The target is an MPN domain-containing protein from Sphingomonadales. The binder, an antibody Fv, is modelled against a helix near its N-terminus and the neighbouring strand and loops.

Target sequence: MQVMLSSALHAQMLALAEVAHPHECCGLLFGDDGAIRRMQPVANVSDTPDRAFEIDPAALIAAERAMRQGGERLIGHYHSHPNGRAEPSPCDAASAAADGRLWLVIAGRAITGWRAQSAGALLGRFDPVDLVLAD

Starting design: VH: QVQLVQSGAEVKKPGASVKVSCKAFGYTFTDSSIHWVRQAPGQGLEWVGWIFPDSGLTRYAQKFQGRVTMTRDTSISTAYMELSRLRSDDTAVYYCARPHGKSLIRIDSWGQGTMVTVSS VL: DIQMTQSPSSVSASVGDRVTIACQASQYINRGVNWYQQRPGKAPQLLIYKASTLQSGVPSRFSGSGSGTDFTLTINSLQPEDFATYYCQQSLLGPFTFGGGTKLEIK

Computed backbone of the complex, before any changes:
């Protein structure tokens, strides 16, 4: 399964993680099943932002309402791992709904993509996605 | 020590083009981006665009889209900014700058600036 | 584009004073702010990156704070060499826009 991402968005995601380090950054992804077209950085409201993330619920609610009113389609989210692990954690898997949404993980200079599934290959939840740089 | 050395001052007439060079020393040229920033006399700083020397990927501020071209020659560690169809309000000092090491955000090395004067 | 609104546009102050310069982003940018000092006829010099991280070689009287949209640069115990123009820049999402600048003048 391939999902396209521009080189500019890829570079911007790496910069988001650098700005936030040593805290996890997070944000929303918009596009369609085959492409990420826009990202929206949001506040990480976790009490332990150095090792966990929590997307501000107000941002998530607003994005879902905008989509239902004909706006951009919310397709998933991203977050960073300051510890350098470019995979979803067991905590991520425990928190993920099996809803097919896209999870991008930023670690160092790597970005990996995953879809949340009911019987995913990683941790019983996540199937890998090939992120393809397209310009 | 990291150093960015720019080409000398230019005087141009309206409608002409100018190409400013920025030669990099003291680091692996393809490891970081090059930003171009200008400053009209007595005015603030204005971001023009950037280039990633490894890929040649560029992005320009909307104001300059269609008039600016950023290129590089990796064999001589040199970035270029060409601005065409010059107007008198393009009179400015043009700087190149780069981020520290492999950072994407810590822009700490600046060239000395190149004065471009556009007058009839 | 993210706009960076910098205030005040100028400040008159005396040596030894404490000066605070503000910068507001038009949208959330985490800690993606750089601060620069520029002396007349010279290239800008980086003072602070990531909103609060002091650049190597910059005196400790300079400090930065803020996250999200509201950021400040503070100069404690102003020195004669600090009379210059100061710029913020958002460093998160292109284009990487600058604030309008704050000219710090001797009173």
């Amino acid at each position: 399964m391939q999902v396209m991402l521009s080189s500019a968005l890829h570079a911007q995601m790496l910069a988001l993680a650098e700005v936030a380090h040593p805290h996890e950054c997070c944000g929303l992804l918009f596009g369609d099943d085959g492409a990420i077209r826009r990202m929206q950085p949001v506040a990480n409201v976790s009490d332990t932002p150095d090792r966990a993330f929590e997307i501000d619920p107000a941002a998530l609610i607003a994005a879902e309402r905008a989509m239902r009113q004909g706006g951009e389609r919310l397709i998933g989210h991203y977050h960073s791992h300051p510890n350098g692990r470019a995979e979803p954690s067991p905590c991520d898997a425990a928190s993920a709904a099996a809803d097919g949404r896209l999870w991008l993980v930023i670690a160092g200079r790597a970005i990996t993509g995953w879809r949340a599934q009911s019987a995913g290959a990683l941790l019983g939840r996540f199937d890998p996605v090939d992120l393809v740089l397209a310009d | 020590q990291v150093q960015l050395v720019q080409s000398g001052a230019e005087v141009k007439k309206p409608g002409a083009s100018v190409k400013v060079s920025c030669k990099a020393f003291g680091y692996t040229f393809t490891d970081s981006s090059i930003h171009w920033v200008r400053q009209a006399p007595g005015q603030g700083l204005e971001w023009v665009g950037w280039i990633f020397p490894d890929s040649g990927l560029t992005r320009y501020a909307q104001k300059f889209q269609g008039r600016v071209t950023m290129t590089r020659d990796t064999s001589i560690s040199t970035a270029y900014m060409e601005l065409s169809r010059l107007r008198s309000d393009d009179t400015a000092v043009y700087y190149c700058a780069r981020p520290h090491g492999k950072s994407l955000i810590r822009i700490d090395s600046w060239g000395q600036g190149t004065m471009v004067t556009v007058s009839s | 584009d993210i706009q960076m609104t910098q205030s005040p546009s100028s400040v008159s102050a005396s040596v030894g004073d404490r000066v605070t310069i503000a910068c507001q982003a038009s949208q959330y940018i985490n800690r993606g702010v750089n601060w620069y000092q520029q002396r007349p006829g010279k290239a800008p010099q980086l003072l602070i990156y990531k909103a609060s991280t002091l650049q190597s070689g910059v005196p400790s009287r300079f400090s930065g704070s803020g996250s999200g949209t509201d950021f400040t640069l503070t100069i404690n115990s102003l020195q004669p060499e600090d009379f210059a123009t100061y710029y913020c820049q958002q460093s998160l999402l292109g284009p990487f826009t600058f604030g309008g600048g704050t000219k710090l003048e001797i009173k």

All structures and rankings here come from computation, not from measurement. Numbering is sequential along each chain, and residues marked heavy or light belong to the antibody.

What does heavy L57S do in CDR-H2, where leucine rests against target Ser7? The mutant ranks higher and becomes the best design so far. The serine hydrogen-bonds to the backbone of target Ala8, while heavy Arg59 and the backbone of light Gly94 gain bonds to target Gln12. A small polar residue may let the antibody settle better against the helix.

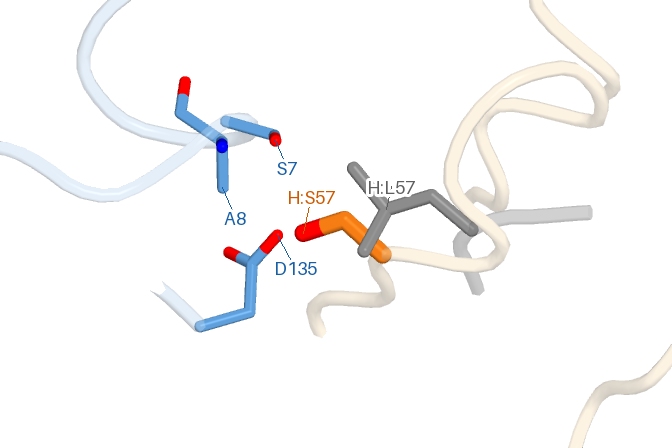
Heavy L57S, with the old side chain in gray, the new one in orange, and target Ser7, Ala8 and Asp135 in blue. The close-ups each come from a single predicted structure, whose polar contacts are dashed; a bond that most other predictions lack is treated as absent in the text.

Light Ser91, in CDR-L3, only grazes target Val19, so how does S91L fare? It ranks about level and is not kept. Leucine scarcely reaches Val19 either, which suggests that the added bulk finds little use. Elsewhere, heavy Arg59 gains contact with target Ala8 and light Gly94 loses its bond to target Gln12.

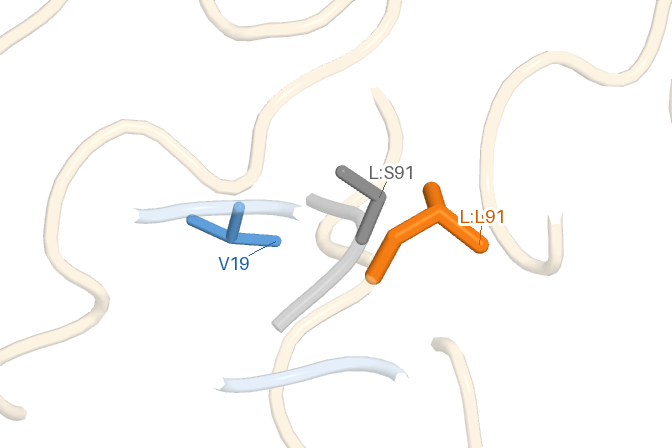
Light S91L beside target Val19.

What follows from heavy S55D, at a CDR-H2 serine that just brushes target Ser7? The design ranks far lower, and no reliable binding arrangement is predicted. A new negative charge near target Asp135 could be unfavorable, though there are no contacts to confirm this.

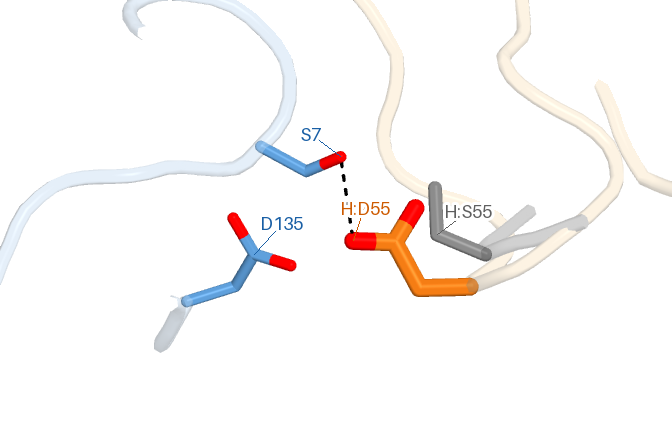
Heavy S55D with target Ser7 and Asp135.

How does light N30S compare, given that this CDR-L1 asparagine lies against target Val19 and Ala20? It ranks lower. The antibody cannot be placed with confidence, so it is only a guess that serine is too short to cover the patch.

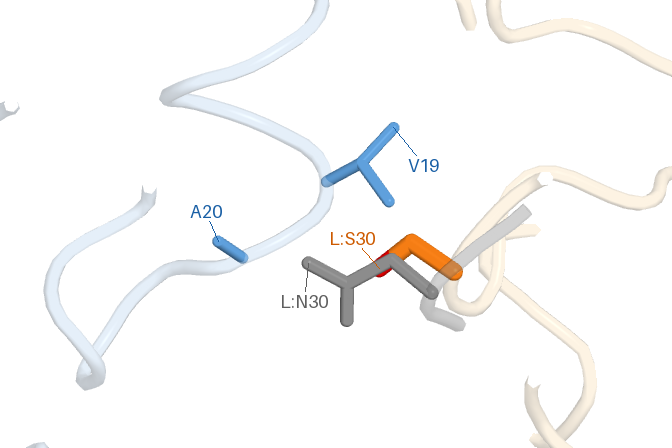
Light N30S with target Val19 and Ala20.

Light Lys50, in CDR-L2, touches target Val19 and hydrogen-bonds to the backbone of Glu18 and His21. What does K50H do? This mutant ranks far lower, and its placement is uncertain. Lysine's long, flexible chain probably brings its amino group to backbone carbonyls that a short ring cannot reach as well.

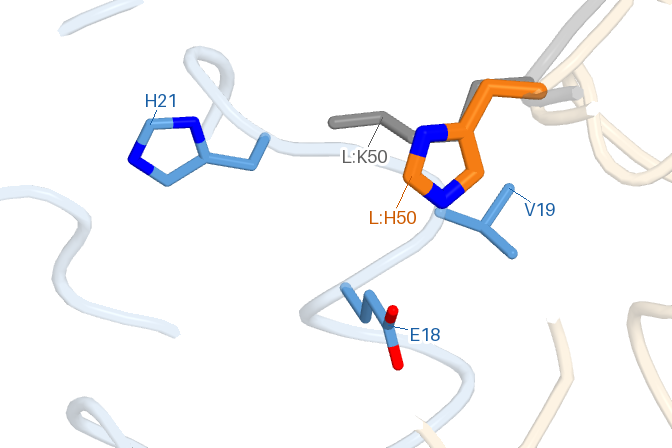
Light K50H with target Glu18, Val19 and His21.

What happens with light L92I, where the CDR-L3 leucine meets target Leu16, Val19 and Pro41? It ranks higher and is carried forward with heavy L57S. Isoleucine contacts target Ala15, Leu16 and Val19, and light Tyr28 picks up Pro41. Heavy Trp50 and Arg59 gain contacts with target Ala11 and Ala8, respectively, although both hydrogen bonds to target Gln12 disappear. Branching closer to the backbone seems to fit this hydrophobic face of the helix better.

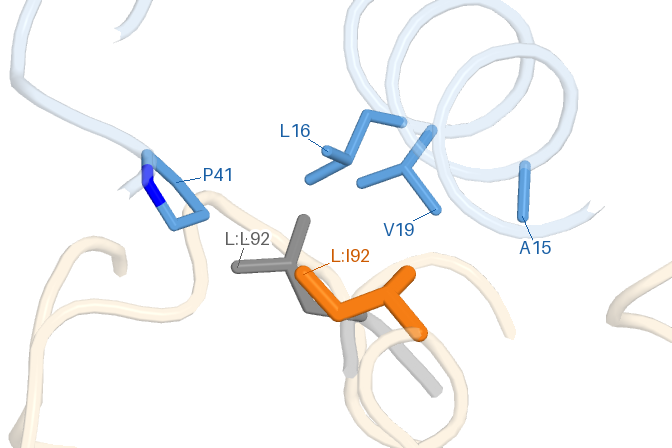
Light L92I with target Ala15, Leu16, Val19 and Pro41.

Light Lys50 now touches target Val19 and bonds to the backbone of His21. Where does K50F rank? It comes out far lower. Phenylalanine lies against target Glu18 and Val19, but its ring cannot donate that bond. Heavy Trp50 also loses target Ala11, and heavy Ile105 loses target Ala15. Taken with histidine, this suggests that a ring is a poor substitute for lysine's reach and charge.

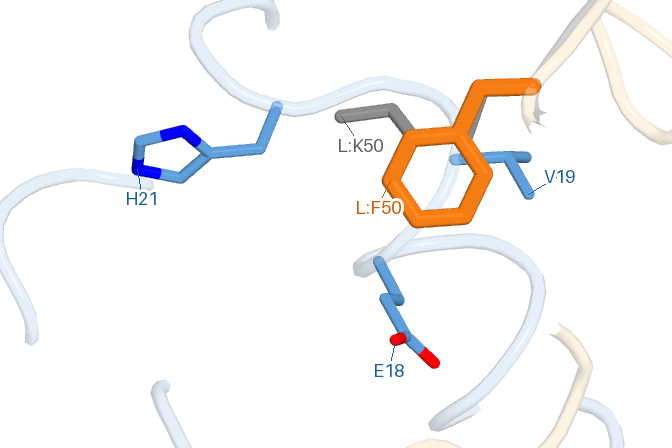
Light K50F with target Glu18, Val19 and His21.

What about light N30V, with the asparagine currently touching only target Val19? The mutant ranks lower. Valine reaches both Val19 and Ala20, but heavy Trp50 loses contact with target Ala11. The local gain may come with a less favorable fit elsewhere.

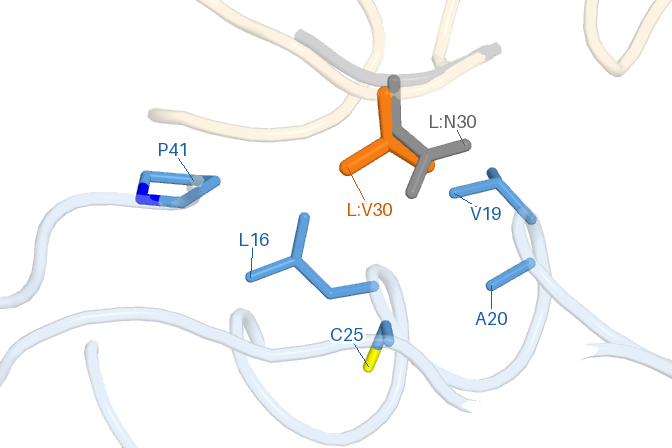
Light N30V among target Leu16, Val19, Ala20, Cys25 and Pro41.

Heavy Ile105, in CDR-H3, sits against target Ala15, Glu18 and Val19. How does the design respond to I105P? It ranks far lower, with no dependable model of the complex. Proline removes a branched hydrophobic side chain and restricts the backbone, and either effect could disturb the loop's fit on the helix.

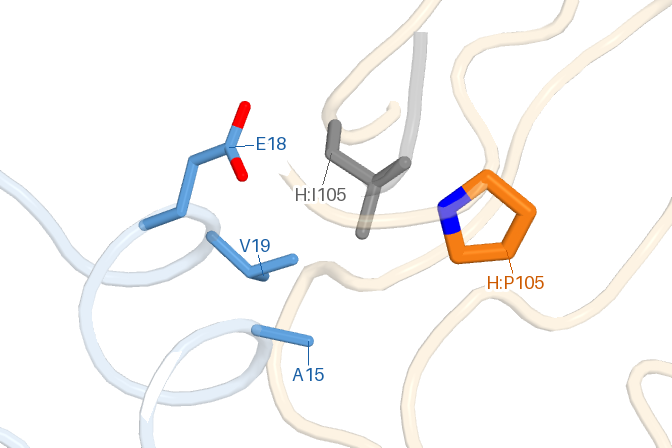
Heavy I105P, overlaid on the earlier design's pose, with target Ala15, Glu18 and Val19.

Neighbouring heavy Leu104 touches target Ala11, Leu14 and Ala15, and its backbone bonds to Glu18. What does L104Y change? The ranking is essentially unmoved, so leucine stays. Tyrosine keeps those contacts and adds packing and a hydrogen bond with target Arg109, while heavy Trp50 gains target Ala8 and heavy Phe52 gains Ser7 and Ala8. There appears to be room for a ring, but the contacts do not explain why it brings no benefit.

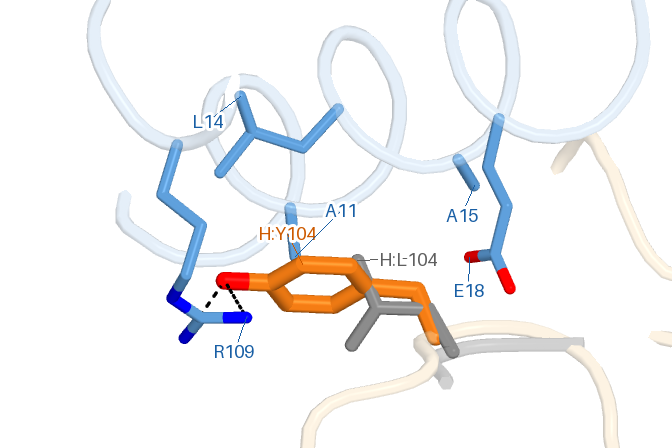
Heavy L104Y with target Ala11, Leu14, Ala15, Glu18 and Arg109.

What comes of light G94D, at a CDR-L3 glycine now in only faint contact with target Gln12? The mutant ranks far higher and becomes the best design so far. The aspartate's backbone hydrogen-bonds to Gln12. Heavy Trp50 moves from target Ala11 to Ala8 and Gln12, heavy Phe52 gains Ala8, and light Arg31 loses its bond to the backbone of target Ala20. Glycine makes the same backbone bond in an earlier design, so the gain may come from a steadier loop and the rearranged aromatic packing.

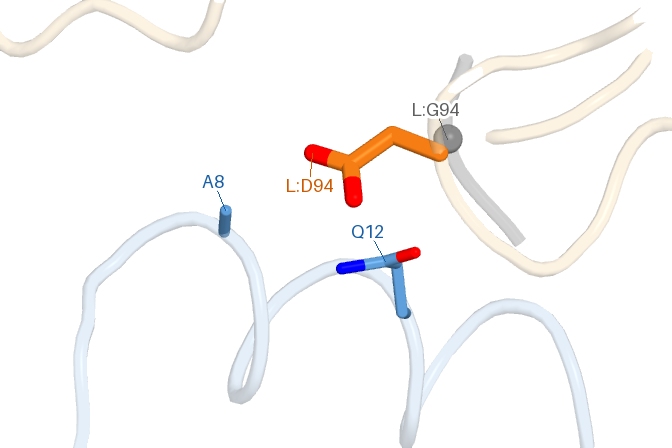
Light G94D with target Ala8 and Gln12.

With that mutation kept, light Asn30 lies against target Val19 and Ala20. How does N30I do? It ranks lower. Isoleucine touches the same two residues, so the contacts leave the drop unexplained.

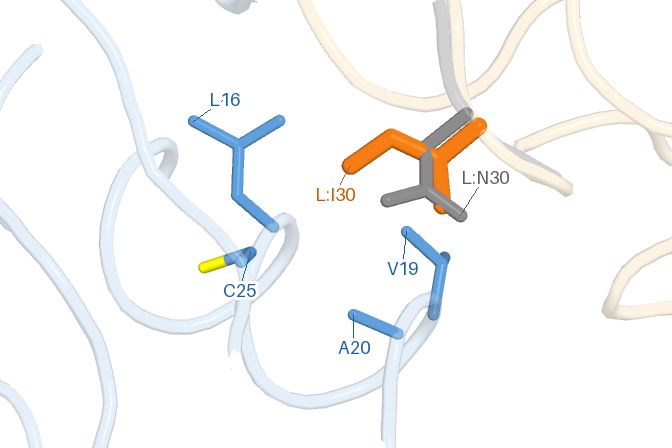
Light N30I with target Leu16, Val19, Ala20 and Cys25.

And how does light N30V fare in this new background, replacing the same asparagine against target Val19 and Ala20? Once more it ranks lower, although both contacts persist. Since serine, valine and isoleucine all fall short, the position may favor asparagine's particular combination of size and polarity.

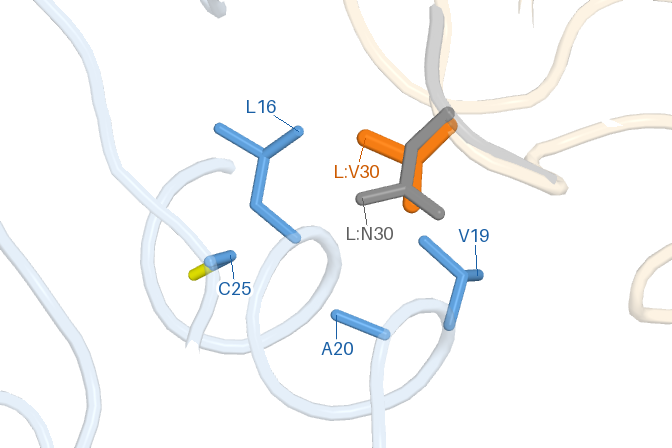
Light N30V with target Leu16, Val19, Ala20 and Cys25.

Light Gly32, in CDR-L1, lies just within reach of target Val19. What is the effect of G32Y? The result ranks far lower, and the prediction settles on no trustworthy arrangement. A large ring may crowd the helix, or the loop may need glycine's backbone freedom.

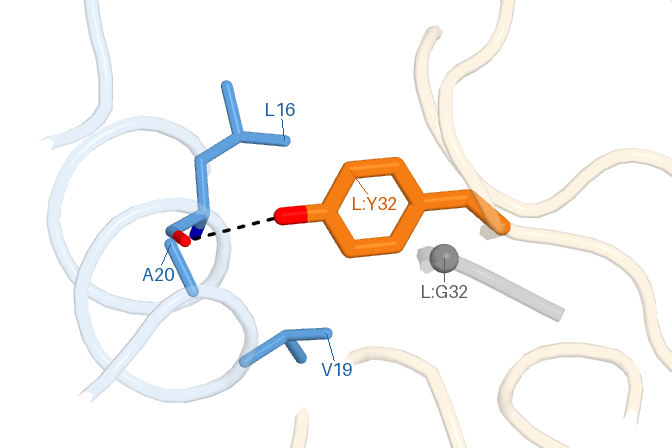
Light G32Y with target Leu16, Val19 and Ala20.

The best design overall carries heavy L57S + light L92I + light G94D. It ranks far higher than the start, and its interface is predicted with confidence.

Final design: VH: QVQLVQSGAEVKKPGASVKVSCKAFGYTFTDSSIHWVRQAPGQGLEWVGWIFPDSGSTRYAQKFQGRVTMTRDTSISTAYMELSRLRSDDTAVYYCARPHGKSLIRIDSWGQGTMVTVSS VL: DIQMTQSPSSVSASVGDRVTIACQASQYINRGVNWYQQRPGKAPQLLIYKASTLQSGVPSRFSGSGSGTDFTLTINSLQPEDFATYYCQQSILDPFTFGGGTKLEIK

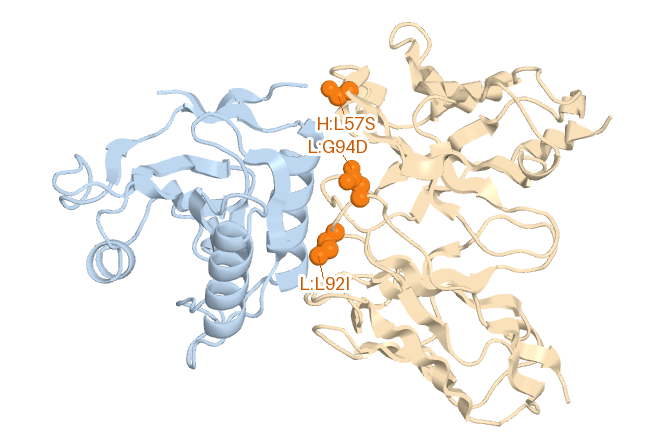
The whole final complex, with the target in pale blue, the binder in pale orange, and the side chains that differ from the start as orange spheres.

The predictions favor a binder that covers the target's helix with hydrophobic side chains and borders them with hydrogen bonds. Heavy Leu104, heavy Ile105 and light Ile92 cover target Leu14, Ala15, Leu16 and Val19, with tyrosine tolerated at heavy 104. Aromatic heavy Trp50 and Phe52 meet the helix from Ser7 to Gln12, while light Tyr28 and Leu93 extend the contact around target Pro41.

Among polar residues, the predictions favor serine at heavy 57, which ends up bonded to target Asp135, and aspartate at light 94, whose backbone bonds to target Gln12. Heavy Ser103 bonds to target Glu18, the backbone of heavy Lys102 to target Arg109, and light Arg31 to the backbone of target Val19 and His21.

Around target Val19, they favor keeping light Asn30, Gly32 and Lys50, even though the lysine retains only its packing contact in the final model. The changes to avoid are rings at light 32 or 50, serine or branched hydrophobic residues at light 30, aspartate at heavy 55 and proline at heavy 105. Extra contacts alone do not reliably improve predicted binding.